Side-chain replacements in a minibinder against a prevent-host-death family protein

The target was a prevent-host-death family protein from Actinomycetes, possibly a single domain of it, with the sequence: MALAADFPYRTRRSSDLSKHSAEVFAEAENHTIMITRRDGEPLVLMSRREADGRARLLDFAAHLITATIDSDGTFAERLTKAFPWMLALSPADREACAQDLLDAARASFSTEQPHLVLSELTSWKETATAVATGLGNADLQWLDDDETVERP

The starting design was a helical minibinder of 63 residues: MDILEEIKKEILSLFLKQLKNPYQVDEILDFYEKVAKLTEDEDFLKWLKKEIEKIIKEIEEKQ

A model of the two together, with the target as the first chain:
């Protein structure tokens, strides 16, 4: 690791973890922090939210690029294979979802802002879940104990 | 296909712009491993591995 001179993260010494722990942890909630050590490799401290976001972006990028090289079906059909929850959407909404995710991914990659595509992915997944549970599953979840509910 | 090439360039550019991130090499290798689990397209995987090697070489040359 020979990139310390231009490191974009905020920098703290390991002694700051004991002497200024509250300040370091507060900074780490909103920034990735490099912890320098006298006798070891620098370490990185980041929030769980940031670490999870990076992992989710990598997973999405792998599925996206795989969908673009697959030759079976339309792009929306290939993306649905990667994200099966899209099957709850209508065919028109699958097409809209695929286009929105592609556009958001391109924005995320070019601006280095992973939240753009992750927000869109979350929003569409919530839409698909709402369709599956609110419109289609309410009757399938019929309350057998309540079938005798008063009908005049 | 121009859209496929644009996506490839944007993903690789993301990793290149993280040259100042000490975990960039690990993230690039993790990305390769994820793609290798999702496709059996050997020609694409060879191409991707070659591009990753170029990125790692550029990181080393900037130091």

The site was mainly helical. The binder's first helix lay along target Leu102, Arg106 and Phe109 and reached across to Ile65 and Thr68. Its second helix followed the target stretch from Arg54 to Thr66, and its third met Ile65 and Ile69. All structures and binding effects described here were calculated, with no experimental measurement. Each design was made from the best one so far, called the reference, and compared with it.

The replacement F31V ranked far lower than the starting design. Binder Phe31, on the second helix, had covered target Leu58, Ala61, Ala62 and Ile65, and with valine no reliable complex was predicted. Alanines leave a shallow hollow on a helix surface, which a broad ring can fill but a short, branched side chain probably cannot.

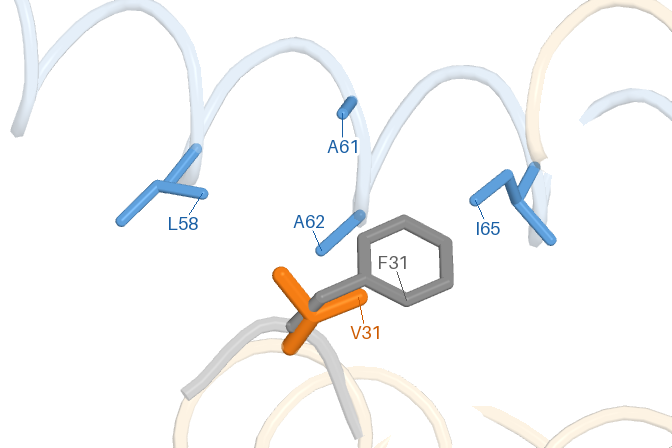
F31V beside target Leu58, Ala61, Ala62 and Ile65, with the old side chain in gray, the new one in orange and target residues in blue. In every panel, a dashed line is a polar contact in that particular model; the text goes by what most predictions agree on, which may be fewer bonds.

E27D/L38K was predicted to bind much more weakly. Binder Glu27 had formed a salt bridge with target Arg54 and touched Leu58, while binder Leu38 had rested against target Ala62, His63 and Thr66. The variant could not be placed with confidence. Aspartate shortens the reach of the acid and lysine brings charge to a packed contact, so either could have been responsible.

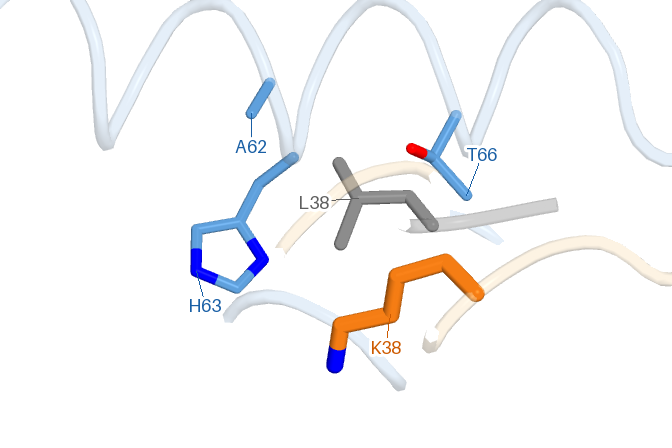
L38K with target Ala62, His63 and Thr66.

With F44L, predicted affinity decreased sharply. Binder Phe44 had extended from the third helix to target Ile65 and Ile69, and the leucine variant had no dependable binding position. Leucine is also hydrophobic, which suggested that the size or flat shape of the ring mattered, whether for covering the isoleucines or for supporting the binder's own helices.

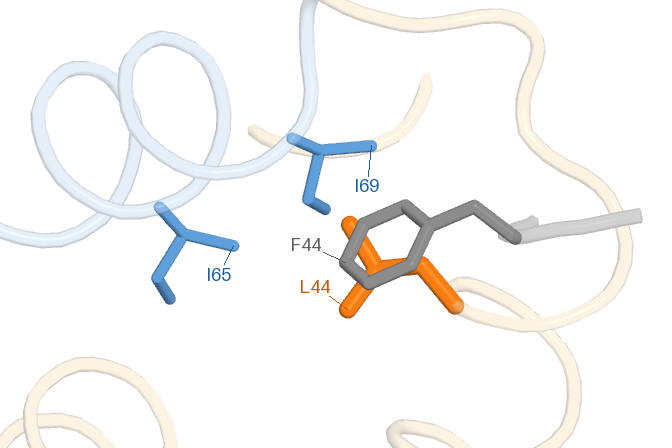
F44L near target Ile65 and Ile69.

F31L also ranked far worse, and its placement on the target was uncertain. Although larger than valine, leucine apparently could not stand in for the binder's aromatic ring across the patch from target Leu58 to Ile65. The starting design remained the reference.

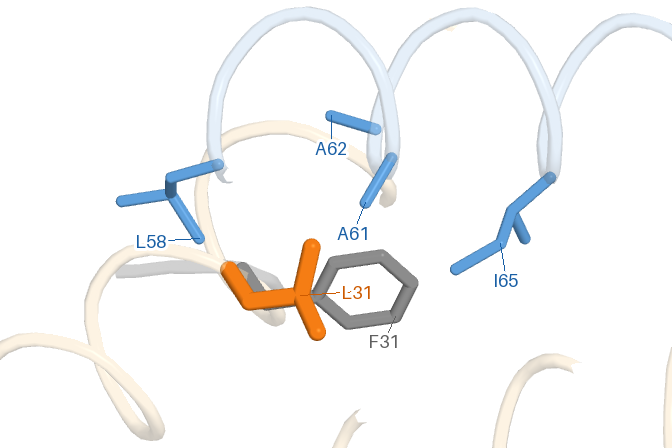
F31L facing target Leu58, Ala61, Ala62 and Ile65.

K8R was predicted to bind more tightly. Binder Lys8, on the first helix, had contacted only target Ile65. Arginine kept that contact, extended to Thr68 and Ile69, and hydrogen-bonded to both the side chain and the backbone of Thr68. The charge was unchanged, so the gain plausibly came from the broader guanidinium group and its additional hydrogen-bond donors. Although binder Lys17 lost contact with target Glu112, this design became the reference.

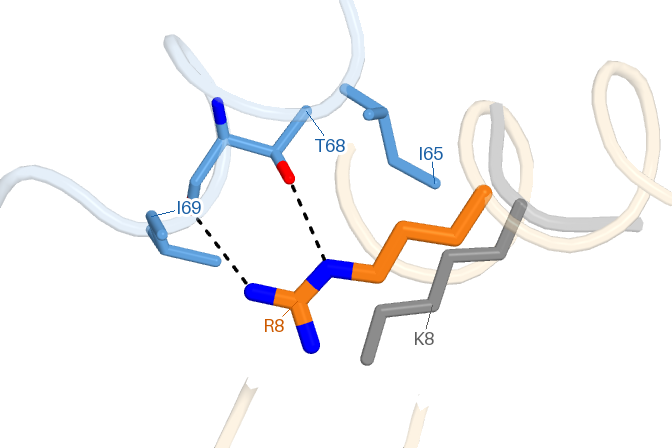
K8R alongside target Ile65, Thr68 and Ile69.

F31G was expected to hurt severely. In the new reference, binder Phe31 lay against target Ala61, Ala62 and Ile65, and without it no convincing complex emerged. Glycine presumably left this surface uncovered, and its flexibility may also have weakened the second helix.

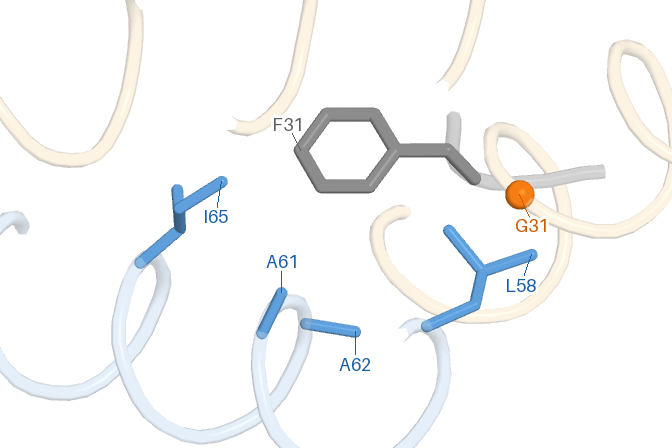
F31G opposite target Leu58, Ala61, Ala62 and Ile65.

The V35E design ranked much lower. Binder Val35, one turn beyond Phe31, had fitted against target Ala62 and Ile65, whereas the glutamate variant gave no trustworthy arrangement. Neither target side chain can compensate a carboxylate for the water it loses on burial, which was a likely source of the penalty.

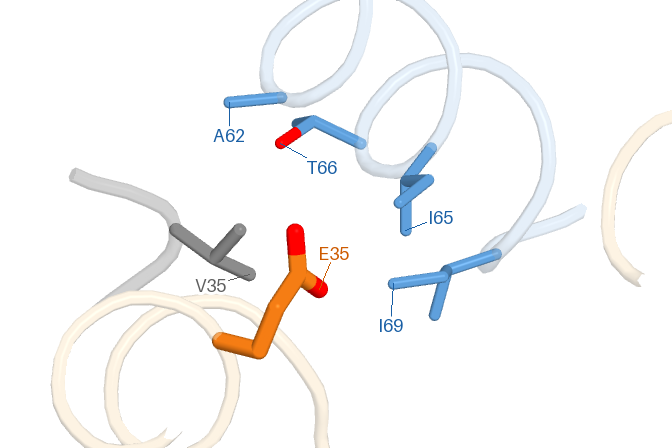
V35E with target Ala62, Ile65, Thr66 and Ile69.

Predicted affinity fell steeply with L38Q. Binder Leu38 had contacted target Ala62, His63 and Thr66, and glutamine left the binding position unresolved. Histidine and threonine have polar groups, but this result suggested that their surfaces here suited a nonpolar partner. It also showed that a change at position 38 alone could account for a loss as large as that of E27D/L38K.

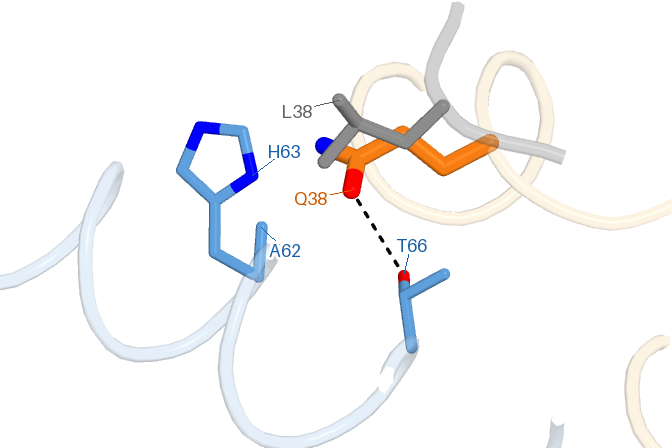
L38Q beside target Ala62, His63 and Thr66.

F31L, now made with Arg8 present, again ranked far worse. This time the model showed binder Leu31 touching target Leu58 and Ala62 but missing Ala61 and Ile65, both of which the ring had reached. Binder Arg8 also lost its hydrogen bond to the side chain of target Thr68, and binder Glu27 left Leu58. New contacts from binder Tyr23 to target Pro42 and from binder Lys34 to Leu58 evidently did not make up for the incomplete coverage.

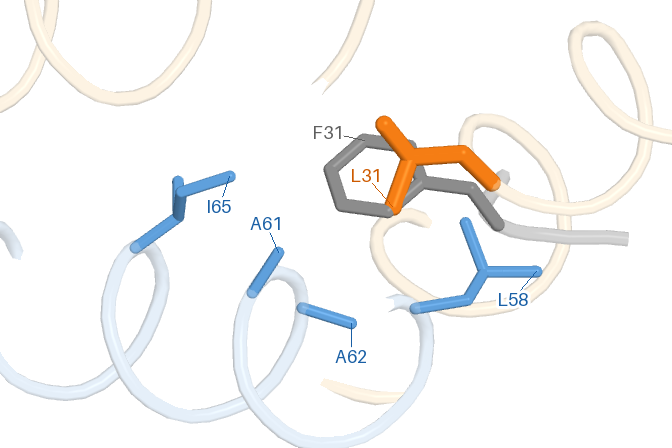
F31L in the Arg8 background, with target Leu58, Ala61, Ala62 and Ile65.

R8K/E27Q was predicted to bind more weakly. Binder Lys8 retained only target Ile65, giving up Ile69 and the hydrogen bonds to Thr68. Neutral Gln27 could not form the salt bridge with target Arg54 and merely grazed Ala55 and Leu58, and the binder shifted. Undoing K8R was probably part of the cost, but the share due to Gln27 could not be separated.

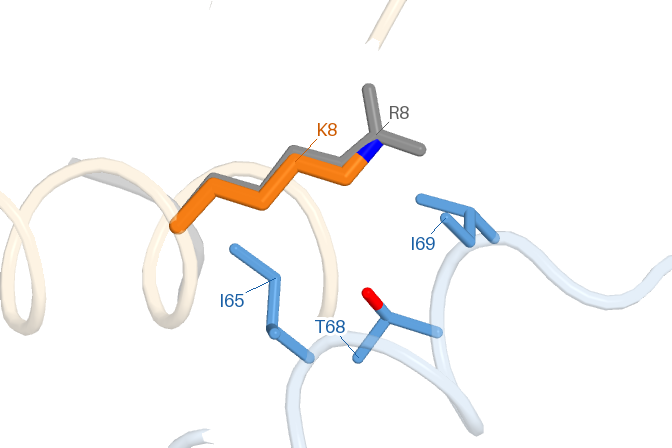
R8K near target Ile65, Thr68 and Ile69.

Predicted affinity increased with P22H. Binder Pro22, at the end of the first helix, had touched target Tyr9 and Val44. His22 instead lay against target Glu112 and hydrogen-bonded to it, while its backbone bonded to target Arg54. The binder moved, bringing its Ile11 to target Arg106, Leu14 to Ser110 and Tyr23 to Arg54. Meanwhile binder Arg8 lost Ile65 and its bond to the Thr68 side chain, and binder Glu27 lost Leu58. Histidine can donate hydrogen bonds where proline cannot, although the repositioning may have mattered as much. This design became the reference, carrying Arg8 and His22.

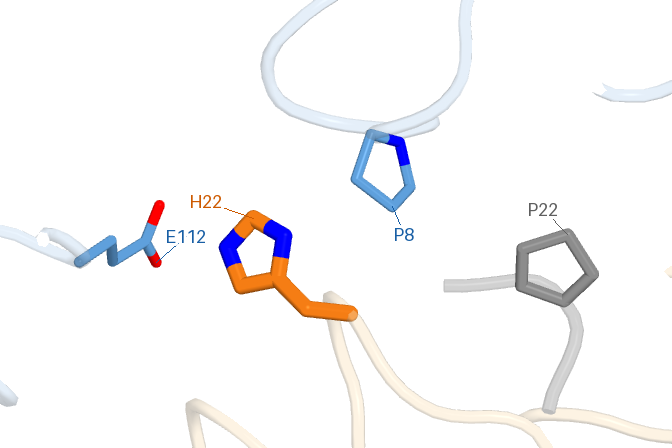
P22H with target Pro8 and Glu112, the old binder laid onto the new pose.

E10A ranked lower. Binder Glu10 had lain against target Arg106 and formed a salt bridge with it, whereas alanine made no persistent contact with the target. Alanine is well suited to helices, so the loss of the charge pair was the simplest explanation.

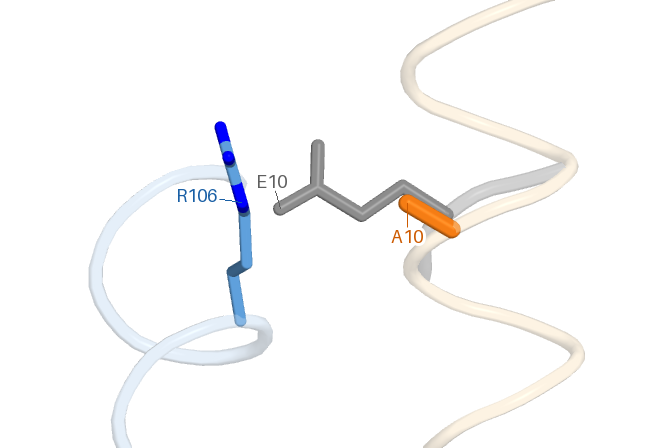
E10A opposite target Arg106.

I7T/Q18I was expected to help. Binder Thr7 kept the contact that isoleucine had made with target Leu102. Binder Gln18 had only brushed target Leu57, Ser108, Phe109 and Pro114, but Ile18 settled against Phe109. Elsewhere, binder Phe15 gained target Ile65, His22 gained Phe7, and Tyr23 hydrogen-bonded to the backbone of Arg54, while binder Asp41 lost Ile69. A nonpolar side chain beside the Phe109 ring offered a reasonable explanation, but neither replacement was tested alone. Both were carried into the new reference.

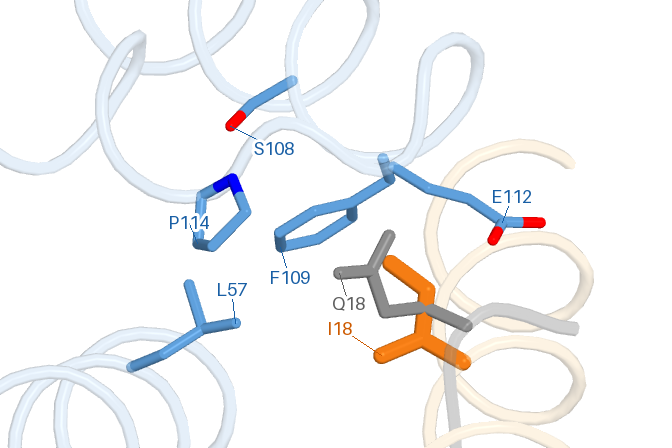
Q18I among target Leu57, Ser108, Phe109, Glu112 and Pro114.

K46N ranked about the same as the reference and was not kept. Neither lysine nor asparagine at this position on the binder's third helix made a lasting contact with the target, consistent with the indifference to losing its charge.

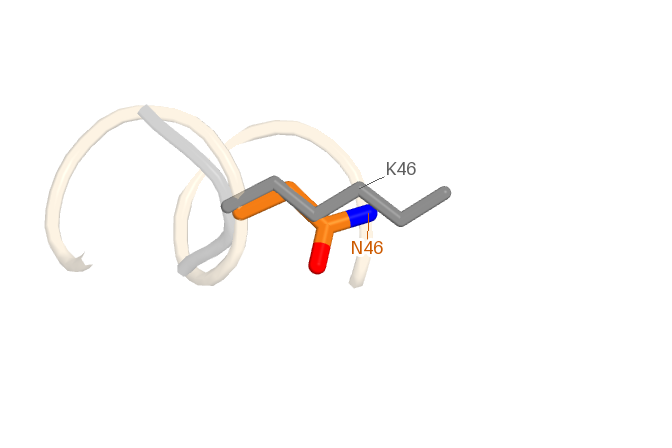
K46N, with no target residue close enough to be drawn.

L14M/Y23M left predicted affinity essentially unchanged. Binder Met14 preserved leucine's contacts with target Phe109 and Ser110 and added Arg106. Met23, in the binder's loop, kept target Leu58 but lost tyrosine's contact and hydrogen bond with Arg54. Binder Glu27 regained Leu58, and binder Ile11 lost target Leu64. The replacements could each have been neutral or could have offset one another, and neither was retained.

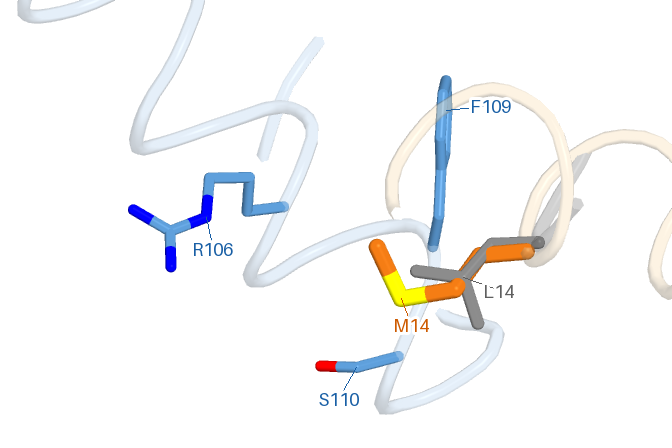
L14M beside target Arg106, Phe109 and Ser110.

Q24F/F31Y was predicted to bind far more weakly and yielded no credible complex. Binder Gln24, in the loop, had only skimmed target Arg54, while Phe31 had covered target Leu58, Ala61, Ala62 and Ile65. Tyrosine keeps the ring but adds a hydroxyl that may have been hard to accommodate on this nonpolar patch. The bulky Phe24 could also have disturbed the loop, so the cause remained open.

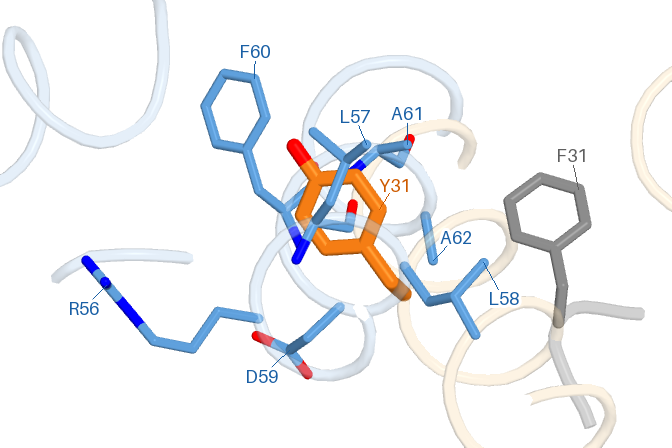
F31Y near target Arg56 through Ala62, the variant laid onto the earlier design's pose.

T39A was expected neither to help nor to hurt, and the reference stood. Binder Thr39, just past the second helix, had contacted target Ile69, whereas alanine made only a glancing contact with Thr66. Binder Phe44 also lost target Ile65. These particular contacts therefore appeared to contribute little.

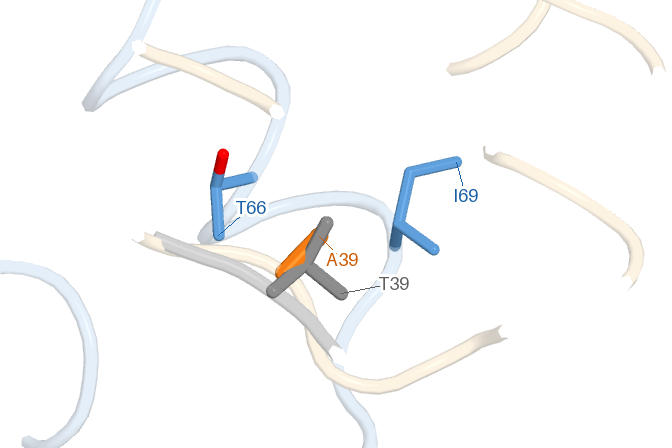
T39A with target Thr66 and Ile69.

Y23M alone ranked level with the reference and was not adopted. Binder Met23 again kept target Leu58 while giving up the contact and backbone hydrogen bond with Arg54, and binder Glu27 again picked up Leu58. Tyrosine's hydrogen bond thus seemed dispensable, and the similar result for L14M/Y23M implied that Met14 was roughly neutral too.

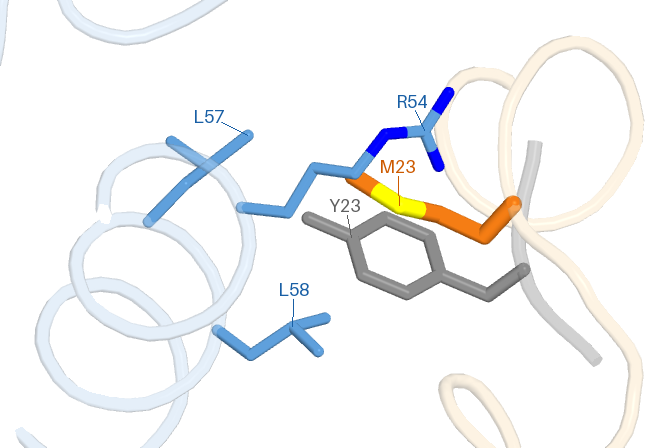
Y23M near target Arg54, Leu57 and Leu58.

The best design overall combined I7T/K8R/Q18I/P22H. It ranked far higher than the starting design, and its interface was predicted with confidence. Its sequence was: MDILEETRKEILSLFLKILKNHYQVDEILDFYEKVAKLTEDEDFLKWLKKEIEKIIKEIEEKQ

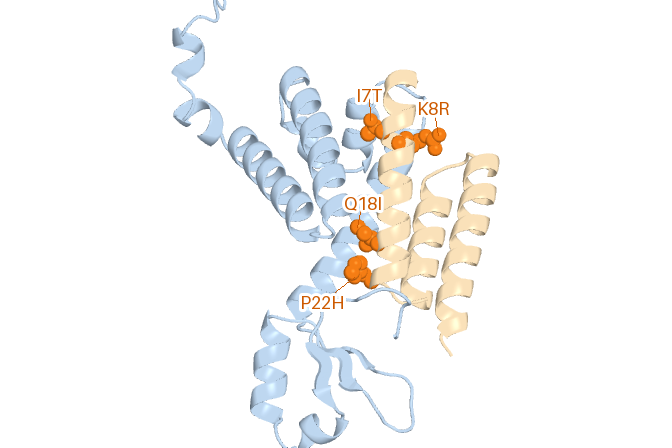
The final complex, with the target in pale blue, the binder in pale orange and side chains that differ from the start as orange spheres.

Taken together, the predictions favored close nonpolar coverage of the target helix from Leu58 to Ile69. This meant phenylalanine at binder position 31 across target Leu58, Ala61, Ala62 and Ile65, valine at 35 and leucine at 38 around Ala62, and phenylalanine at 44 beside Ile69. On the first helix, binder Ile11, Leu14, Phe15 and Ile18 surrounded target Phe109, although Ile11 and Phe15 were never varied and Ile18 was favored only together with Thr7.

Around this core, the predictions favored polar side chains with specific partners: arginine at binder position 8 by target Thr68 and Ile69, glutamate at 10 against Arg106, and histidine at 22 near Glu112. Binder Glu27 paired with target Arg54, but its own contribution was never isolated. Positions 14, 23, 39 and 46 tolerated the replacements tried without gaining from them. The changes to avoid, by these predictions, were smaller side chains in place of Phe31 or Phe44, charged or polar ones at 35 or 38, and removal of the acid facing Arg106.